# Refining a minibinder against a DUF2190 family protein

The target was a DUF2190 family protein from *Stomatobaculum longum*.

Target sequence: MTAMYEMRGEALDYKNETSADIKAGDIVTLGNKRIAVAGSDIDKNEVGAVHVTGVFAMPKKTASDVIAMGVPLFWDATGIALSGTVEAGYAAAASKAGELTVKVKLVG

Starting binder sequence: MTEEEADEMFENFKRELEEMGPEEMRRLAEALFEELLAEAEGGSPETRELKEKLVARMRAELEEMMRRNQ

Computed backbone of the complex, before any changes:
Amino acid sequence: MTAMYEMRGEALDYKNETSADIKAGDIVTLGNKRIAVAGSDIDKNEVGAVHVTGVFAMPKKTASDVIAMGVPLFWDATGIALSGTVEAGYAAAASKAGELTVKVKLVG
Amino acid sequence: MTEEEADEMFENFKRELEEMGPEEMRRLAEALFEELLAEAEGGSPETRELKEKLVARMRAELEEMMRRNQ
Repeated sequence: MTAMYEMRGEALDYKNETSADIKAGDIVTLGNKRIAVAGSDIDKNEVGAVHVTGVFAMPKKTASDVIAMGVPLFWDATGIALSGTVEAGYAAAASKAGELTVKVKLVG
Repeated sequence: MTEEEADEMFENFKRELEEMGPEEMRRLAEALFEELLAEAEGGSPETRELKEKLVARMRAELEEMMRRNQ
């Protein structure tokens, strides 16, 4: 059996099976393994596109974290952390202590 | 936390605020303030005082920049 080309995969269809509406720009999780960013509003039980590539500024869970470019990053419910089980990607640029965000390159 | 670390954190916060704009950062900044104050309650009296002062400085800077961008 061989694989067949489907699409570039920069965005995926995502069904919102949560109890809340999703707004464009919201961070969503895929199977509790990695994150994506909603490309549009996605009401409950609707399907919308989520970005799995690109660089996004995302809140740090701990603003005092010093993050070097290239460091692997994780999503911890409310912010980007230096460890965890939900993969976010890696730092596209350094983020200094006291900065509220880090630029995350999604792995896709 | 040392005073030098708090000063450095404030300067980095201020620089990011200038680059991204205070309106986009307002909600994120308030979440940071809540986090620092919660951490302060779990720390030594010296650490609590430093974090409370840091939050006060950051709030003042945010409010100043919000006023300037009206």

Every structure and binding outcome described here came from computational prediction, and none was measured.

## Round 1: E16L

The first swap put leucine in place of Glu16, in the binder's first helix. The glutamate lay against the target's Glu99 and Leu100, and hydrogen-bonded to the backbone of Leu100 and Thr101 as well as to the Thr101 side chain.

Relative to the starting design, E16L made the predicted interaction far weaker. No reliable binding arrangement emerged. Leucine has no polar side-chain atoms, so it probably left the target's hydrogen-bonding groups covered but unpartnered. The starting design remained the parent, the best design so far and the basis for the next swap.

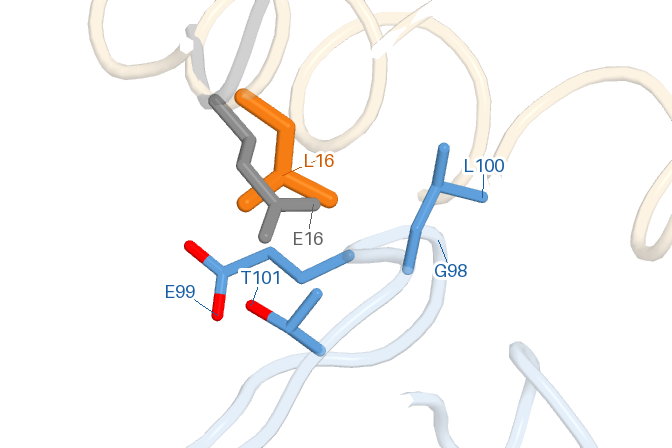
E16L laid onto the parent's pose near target Gly98, Glu99, Leu100 and Thr101, with the old side chain gray, the new one orange and target residues blue. The close-ups each come from a single predicted structure, whose polar contacts are dashed; some don't hold up in repeat predictions, and the text doesn't count them.

## Round 2: L32F

Leu32, in the binder's second helix, was changed to phenylalanine. The leucine touched Ala63 and Leu100, both in loops of the target.

The L32F swap boosted predicted affinity. Phe32 met the same target residues, so the gain may have come from a broad aromatic ring covering this nonpolar patch more fully. The variant became the parent.

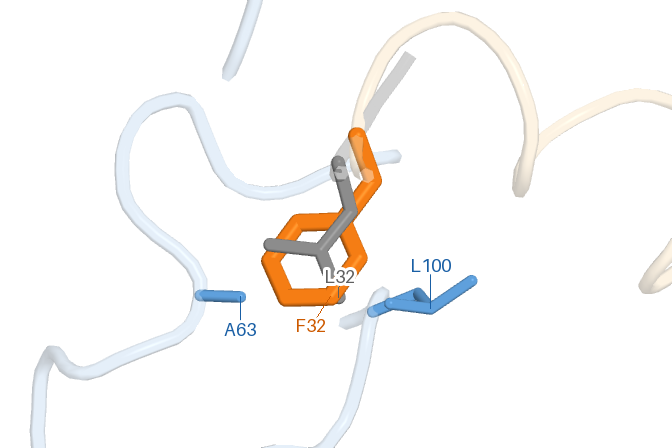
L32F beside target Ala63 and Leu100.

## Round 3: E16Y

Tyrosine replaced the binder's Glu16, which lay along target Glu99 and Leu100 and hydrogen-bonded to Leu100 and Thr101.

For mutant E16Y, computed binding was greatly diminished, and the binder could not be placed with confidence. Tyrosine can form hydrogen bonds, but its hydroxyl sits at the far end of a rigid ring, which probably could not fit so close to the target backbone. The swap was dropped.

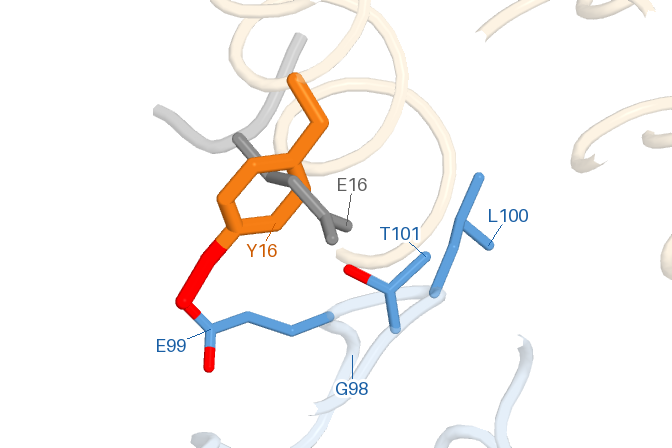
E16Y with target Gly98, Glu99, Leu100 and Thr101.

## Round 4: F13W

Phe13, in the binder's first helix, rested on target Leu100. It was exchanged for tryptophan, the largest aromatic residue.

Compared with the parent, F13W made the modelled interaction weaker. Trp13 kept Leu100 and reached target Gly98, while binder Glu39 gained a hydrogen bond to target Ser64. However, binder Met20 shifted from target Thr101 to Leu100, and binder Met25 lost its contact with Leu100. The larger ring seemed to disturb the packing around that leucine, and the parent kept Phe13.

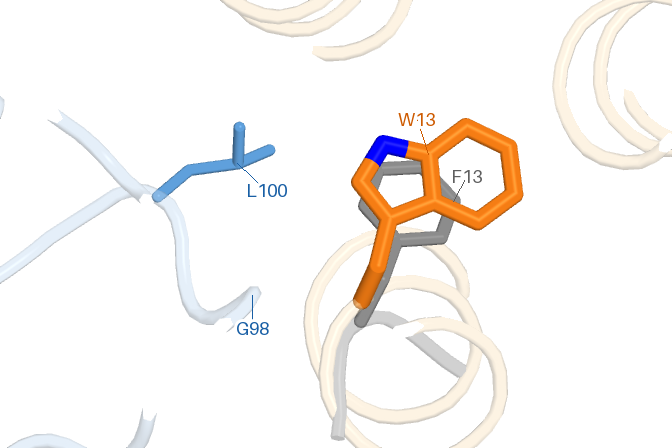
F13W next to target Gly98 and Leu100.

## Round 5: E16K

This swap reversed the charge at binder position 16, putting lysine where glutamate hydrogen-bonded to target Leu100 and Thr101.

The E16K swap severely compromised predicted affinity, leaving no trustworthy model of the complex. Lysine's long side chain ends in a group that donates hydrogen bonds but cannot accept them, and it probably had the wrong reach and chemistry for this stretch of backbone. The parent was unchanged.

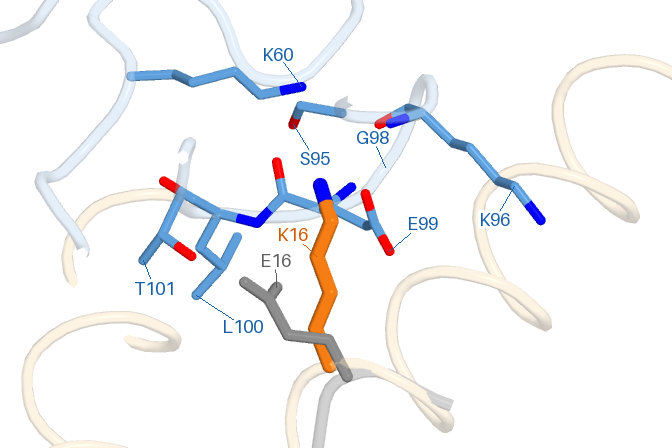
E16K superimposed on the parent's pose, among target residues including Lys60, Lys96, Glu99, Leu100 and Thr101.

## Round 6: M58Y

The binder's Met58, in its third helix, had no persistent contact with the target. It was replaced by tyrosine.

In mutant M58Y, expected binding was sharply diminished, and no dependable placement was found. The interface contacts did not explain this. One possibility was that a rigid ring in place of flexible methionine upset the packing of the binder's own helices. The methionine stayed.

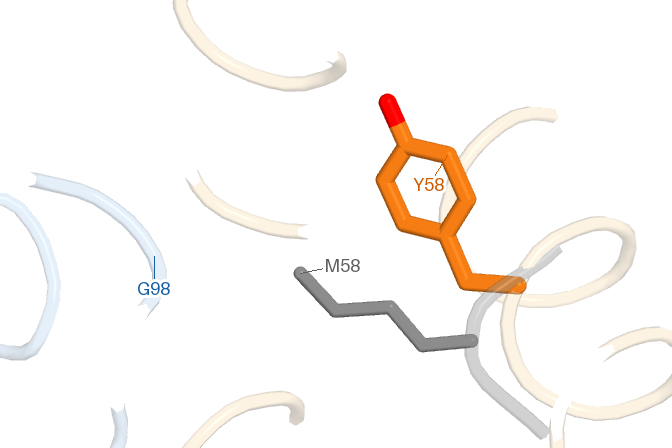
The binder's M58Y swap laid onto the parent's pose, with target Gly98.

## Round 7: E16S

Serine was substituted for binder Glu16, shortening the side chain that touched target Glu99 and Leu100 and hydrogen-bonded to Leu100 and Thr101.

Relative to the parent, E16S made the predicted interaction stronger. Ser16 kept the contact with Glu99 and a hydrogen bond to the Leu100 backbone. Binder Glu19 took over hydrogen bonding to Thr101, although it also came near the like-charged Glu99. Binder Met20 reached the target's Met58, while binder Met9 lost touch with target Ser64 and Gly98.

A small polar residue probably satisfied the backbone while letting the neighboring binder loop settle against the target. E16S was carried forward with L32F.

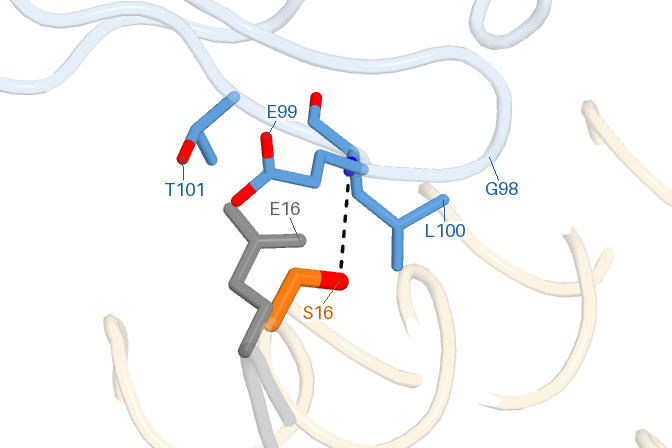
E16S alongside target Gly98, Glu99, Leu100 and Thr101.

## Round 8: F13Y

Binder Phe13, still resting on target Leu100, was changed to tyrosine, which added a hydroxyl to the ring.

The F13Y swap boosted computed affinity. Tyr13 stayed on Leu100 and showed no hydrogen bond to the target. Binder Met20 gained contact with target Pro59, and binder Glu19 moved away from target Glu99, trading its hydrogen bond with Thr101 for simple packing. The benefit may therefore have been indirect, through a better seated loop and less charge repulsion. Tyr13 joined the parent.

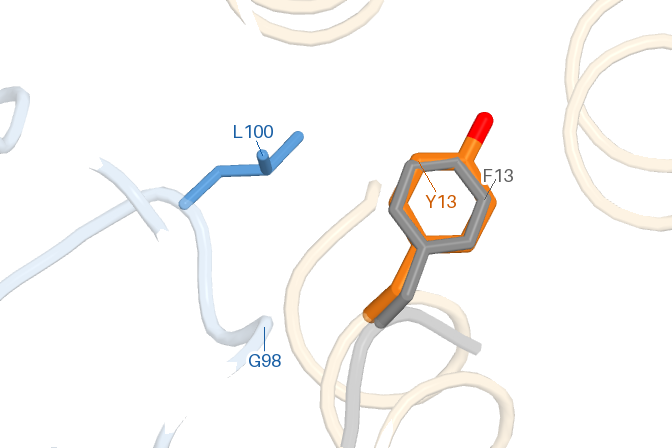
F13Y near target Gly98 and Leu100.

## Round 9: K53R

Lys53, in the binder's third helix, made no lasting contact with the target. It was swapped for arginine.

For mutant K53R, predicted binding was preserved at about the parent's level. Arg53 did not engage the target either, and keeping a positive charge away from the interface presumably changed little. The swap was not adopted.

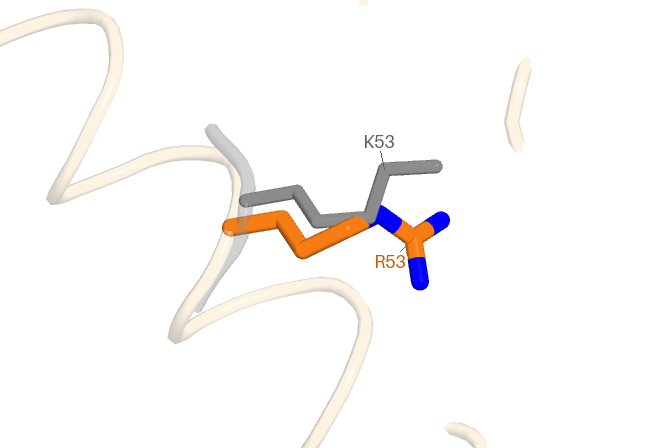
K53R, with no target residue close enough to be drawn.

## Round 10: M20L

Met20, in the loop after the binder's first helix, was replaced by leucine. The methionine lay across the target's strand residues Ala57, Met58, Pro59 and Thr101.

Against the parent, M20L made the modelled interaction stronger. Leu20 kept Ala57, Pro59 and Thr101 but gave up target Met58, and binder Arg27 gained a hydrogen bond to the backbone of target Thr78. Branched leucine is less flexible than methionine and may have fitted this surface more snugly, even with fewer partners. This variant became the parent.

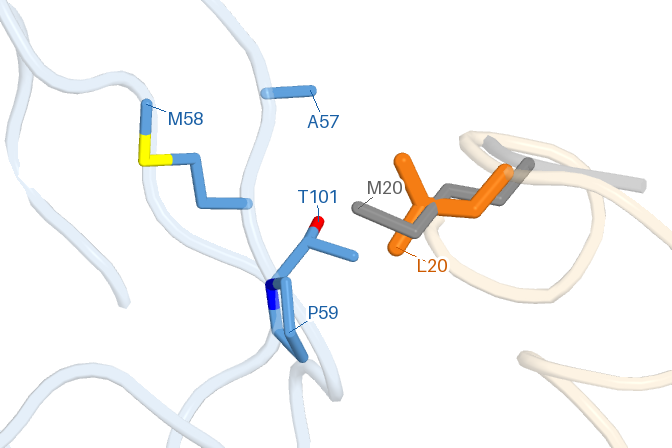
M20L against target Ala57, Met58, Pro59 and Thr101.

## Round 11: R27I

Isoleucine replaced Arg27 in the binder's second helix, the residue that hydrogen-bonded to the backbone of target Thr78.

The R27I swap compromised predicted affinity. Ile27 had no consistent target partner. Binder Glu19 lost its contact with target Thr101 and a salt bridge it had by then formed with target Lys103, and binder Leu20 left target Ala57. New contacts, from binder Ser16 and Leu17 to target Leu100 and from binder Glu35 to target Thr62, did not compensate. Arginine's long reach probably tethered this side of the interface, and Arg27 was retained.

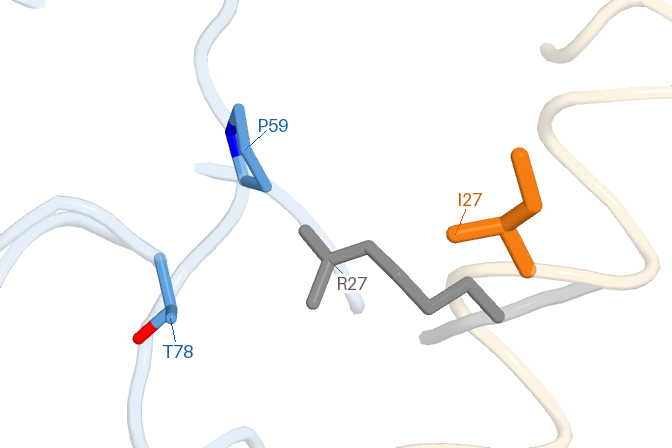
R27I with target Pro59 and Thr78.

## Round 12: L28F

Leu28, in the binder's second helix, sat against target Pro59 and Leu100. It was enlarged to phenylalanine.

In mutant L28F, computed binding was greatly diminished. Phe28 kept those partners and added target Thr101. Binder Ser16 gained packing against Leu100, and binder Glu35 touched target Thr62 and hydrogen-bonded to the Ala63 backbone. Yet binder Glu19 lost target Thr101 and Lys103, and binder Leu20 lost target Ala57. The ring may have acted as a wedge, tilting the binder's loop away from the strands. Leu28 stayed.

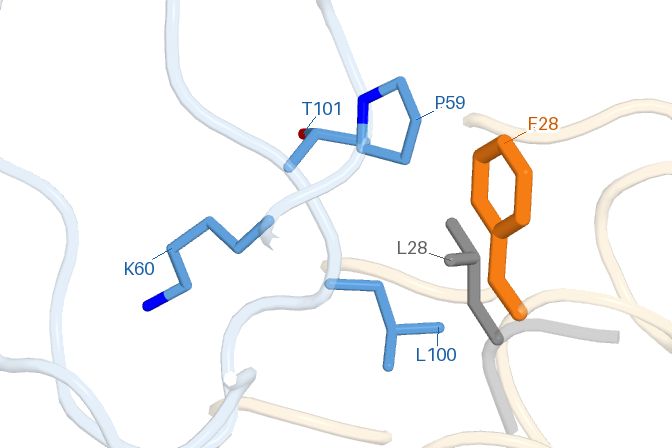
L28F among target Pro59, Lys60, Leu100 and Thr101.

## Round 13: R27T

Binder Arg27, the link to the backbone of target Thr78, was changed to threonine, a short polar residue.

Relative to the parent, R27T made the expected interaction weaker. Thr27 did not stay in contact with the target. Binder Ser16, Leu17 and Leu20 gathered on target Leu100, while the loop contacts with target Ala57, Thr101 and Lys103 that Glu19 and Leu20 had lost in round 11 disappeared again. Threonine's hydroxyl was probably too close to its own helix to reach Thr78, and the swap was discarded.

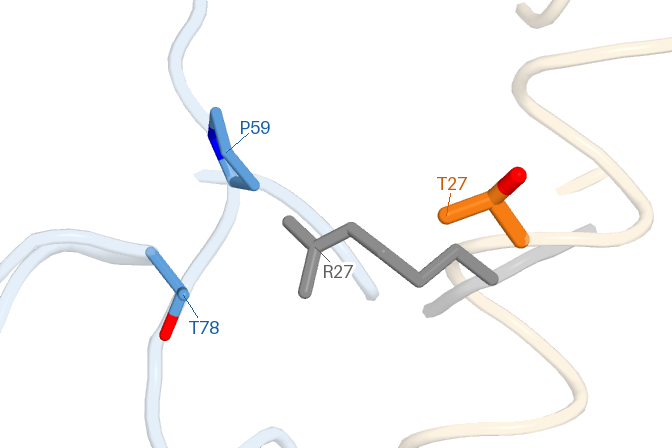
R27T near target Pro59 and Thr78.

## Round 14: F32R

Arginine took the place of binder Phe32, which in this parent covered target Ala63, Gly98 and Leu100.

The F32R swap heavily compromised modelled affinity, and no convincing bound arrangement remained. Burying a charge is costly without an opposite charge nearby, and this largely nonpolar patch probably offered little to repay that cost or the loss of the ring. Phe32 was kept.

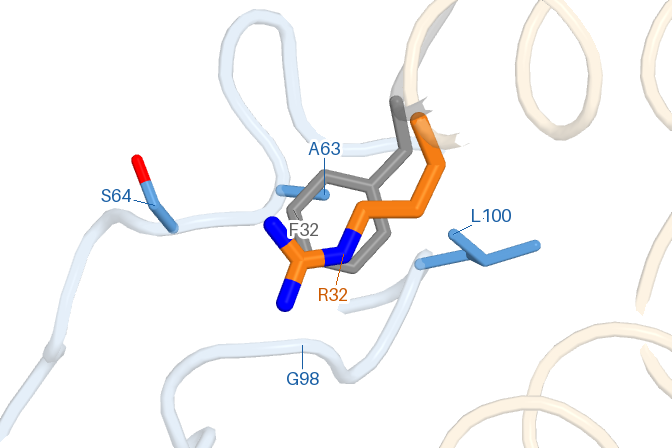
F32R with target Ala63, Ser64, Gly98 and Leu100.

## Round 15: R27N

Asparagine was tried at binder position 27, putting an amide where arginine hydrogen-bonded to the backbone of target Thr78.

For mutant R27N, predicted binding was diminished. Asn27 found no stable partner on the target. Binder Ser16 gained packing with target Leu100, and binder Glu35 engaged target Thr62 and the Ala63 backbone, but binder Glu19 and Leu20 suffered the same losses as before. Nonpolar and polar replacements had now behaved alike, suggesting that arginine's length, perhaps with its charge, was what mattered. The parent stood.

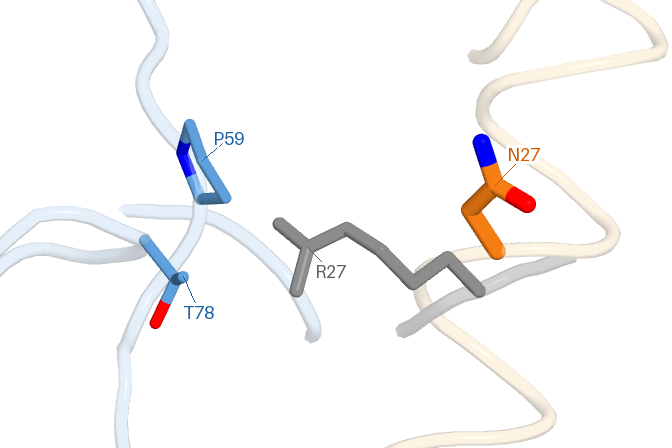
R27N shown with target Pro59 and Thr78.

## Round 16: A29M

Ala29, in the binder's second helix, only grazed target Leu100. It was replaced by the much longer methionine.

Compared with the parent, A29M made the computed interaction far weaker, and the binder's position became uncertain. There was probably no spare room here, so methionine may have crowded either Leu100 or the binder side chains around it. The alanine remained.

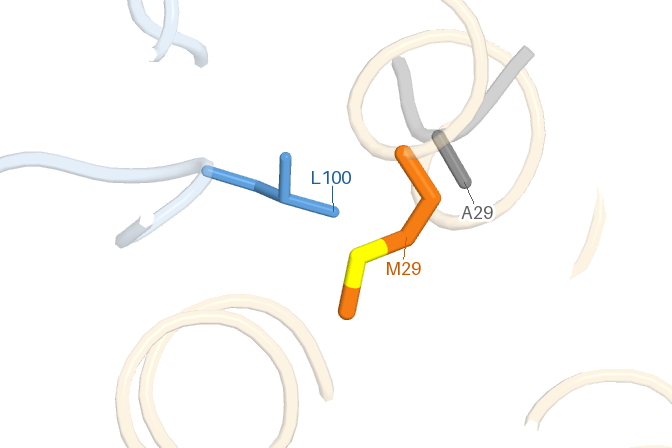
A29M overlaid on the parent's pose, beside target Leu100.

## Round 17: S16Y

Binder Ser16, which touched target Glu99 and hydrogen-bonded to the Leu100 backbone, was swapped for tyrosine.

The S16Y swap drastically compromised predicted affinity and gave no reliable complex. As in round 3, the ring was probably too bulky to place its hydroxyl where the target backbone could use it. Ser16 was retained.

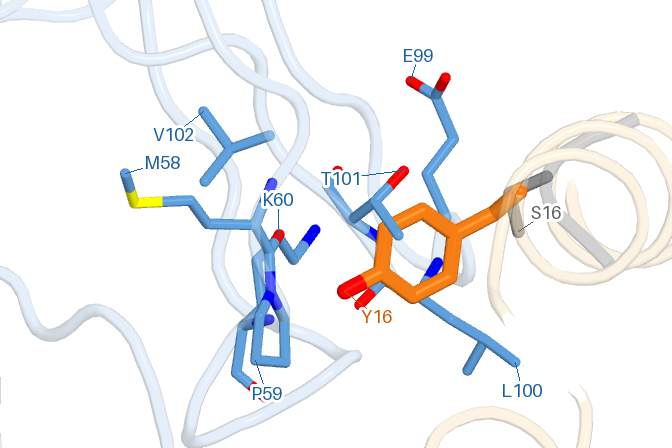
S16Y laid onto the parent's pose, with target residues including Pro59, Lys60, Glu99, Leu100 and Thr101.

## The resulting design

The best design was the parent established in round 10. It carried F13Y, E16S, M20L and L32F, and was predicted to bind far better than the starting design, with a confidently modelled interface.

Final binder sequence: MTEEEADEMFENYKRSLEELGPEEMRRLAEAFFEELLAEAEGGSPETRELKEKLVARMRAELEEMMRRNQ

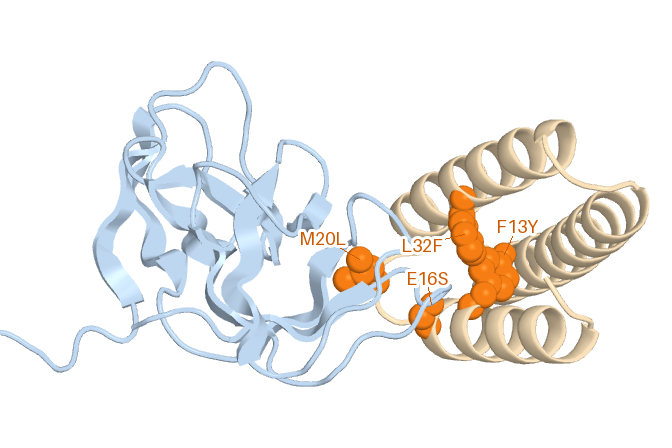
The whole final complex, with the target pale blue, the binder pale orange and the side chains that differ from the start as orange spheres.

## What this target wanted from a binder

The predictions favored a close hydrophobic fit around target Leu100, supplied by binder Tyr13, Met25, Leu28 and Phe32. Each tested position had its own preference: tyrosine over phenylalanine or tryptophan at 13, leucine over phenylalanine at 28, and phenylalanine over leucine at 32.

Beside this cluster, they favored a side chain at binder position 16 that could hydrogen-bond to the target backbone without crowding it, with serine ahead of glutamate. Leucine at 20 suited the target's strands, and arginine at 27 reached the backbone of target Thr78. Binder Asn12 hydrogen-bonded to the backbone of target Ala97, Glu19 paired with target Lys103, and Glu35 hydrogen-bonded to target Ser64, although no swap tested these positions directly.

The predictions disfavored leucine, lysine or tyrosine at binder position 16, shorter residues at 27, extra bulk at 28 or 29, arginine at 32, and tyrosine at 58. Added contacts around target Leu100 did not improve predicted binding when they came with a looser hold of the binder's loop on the target's strands.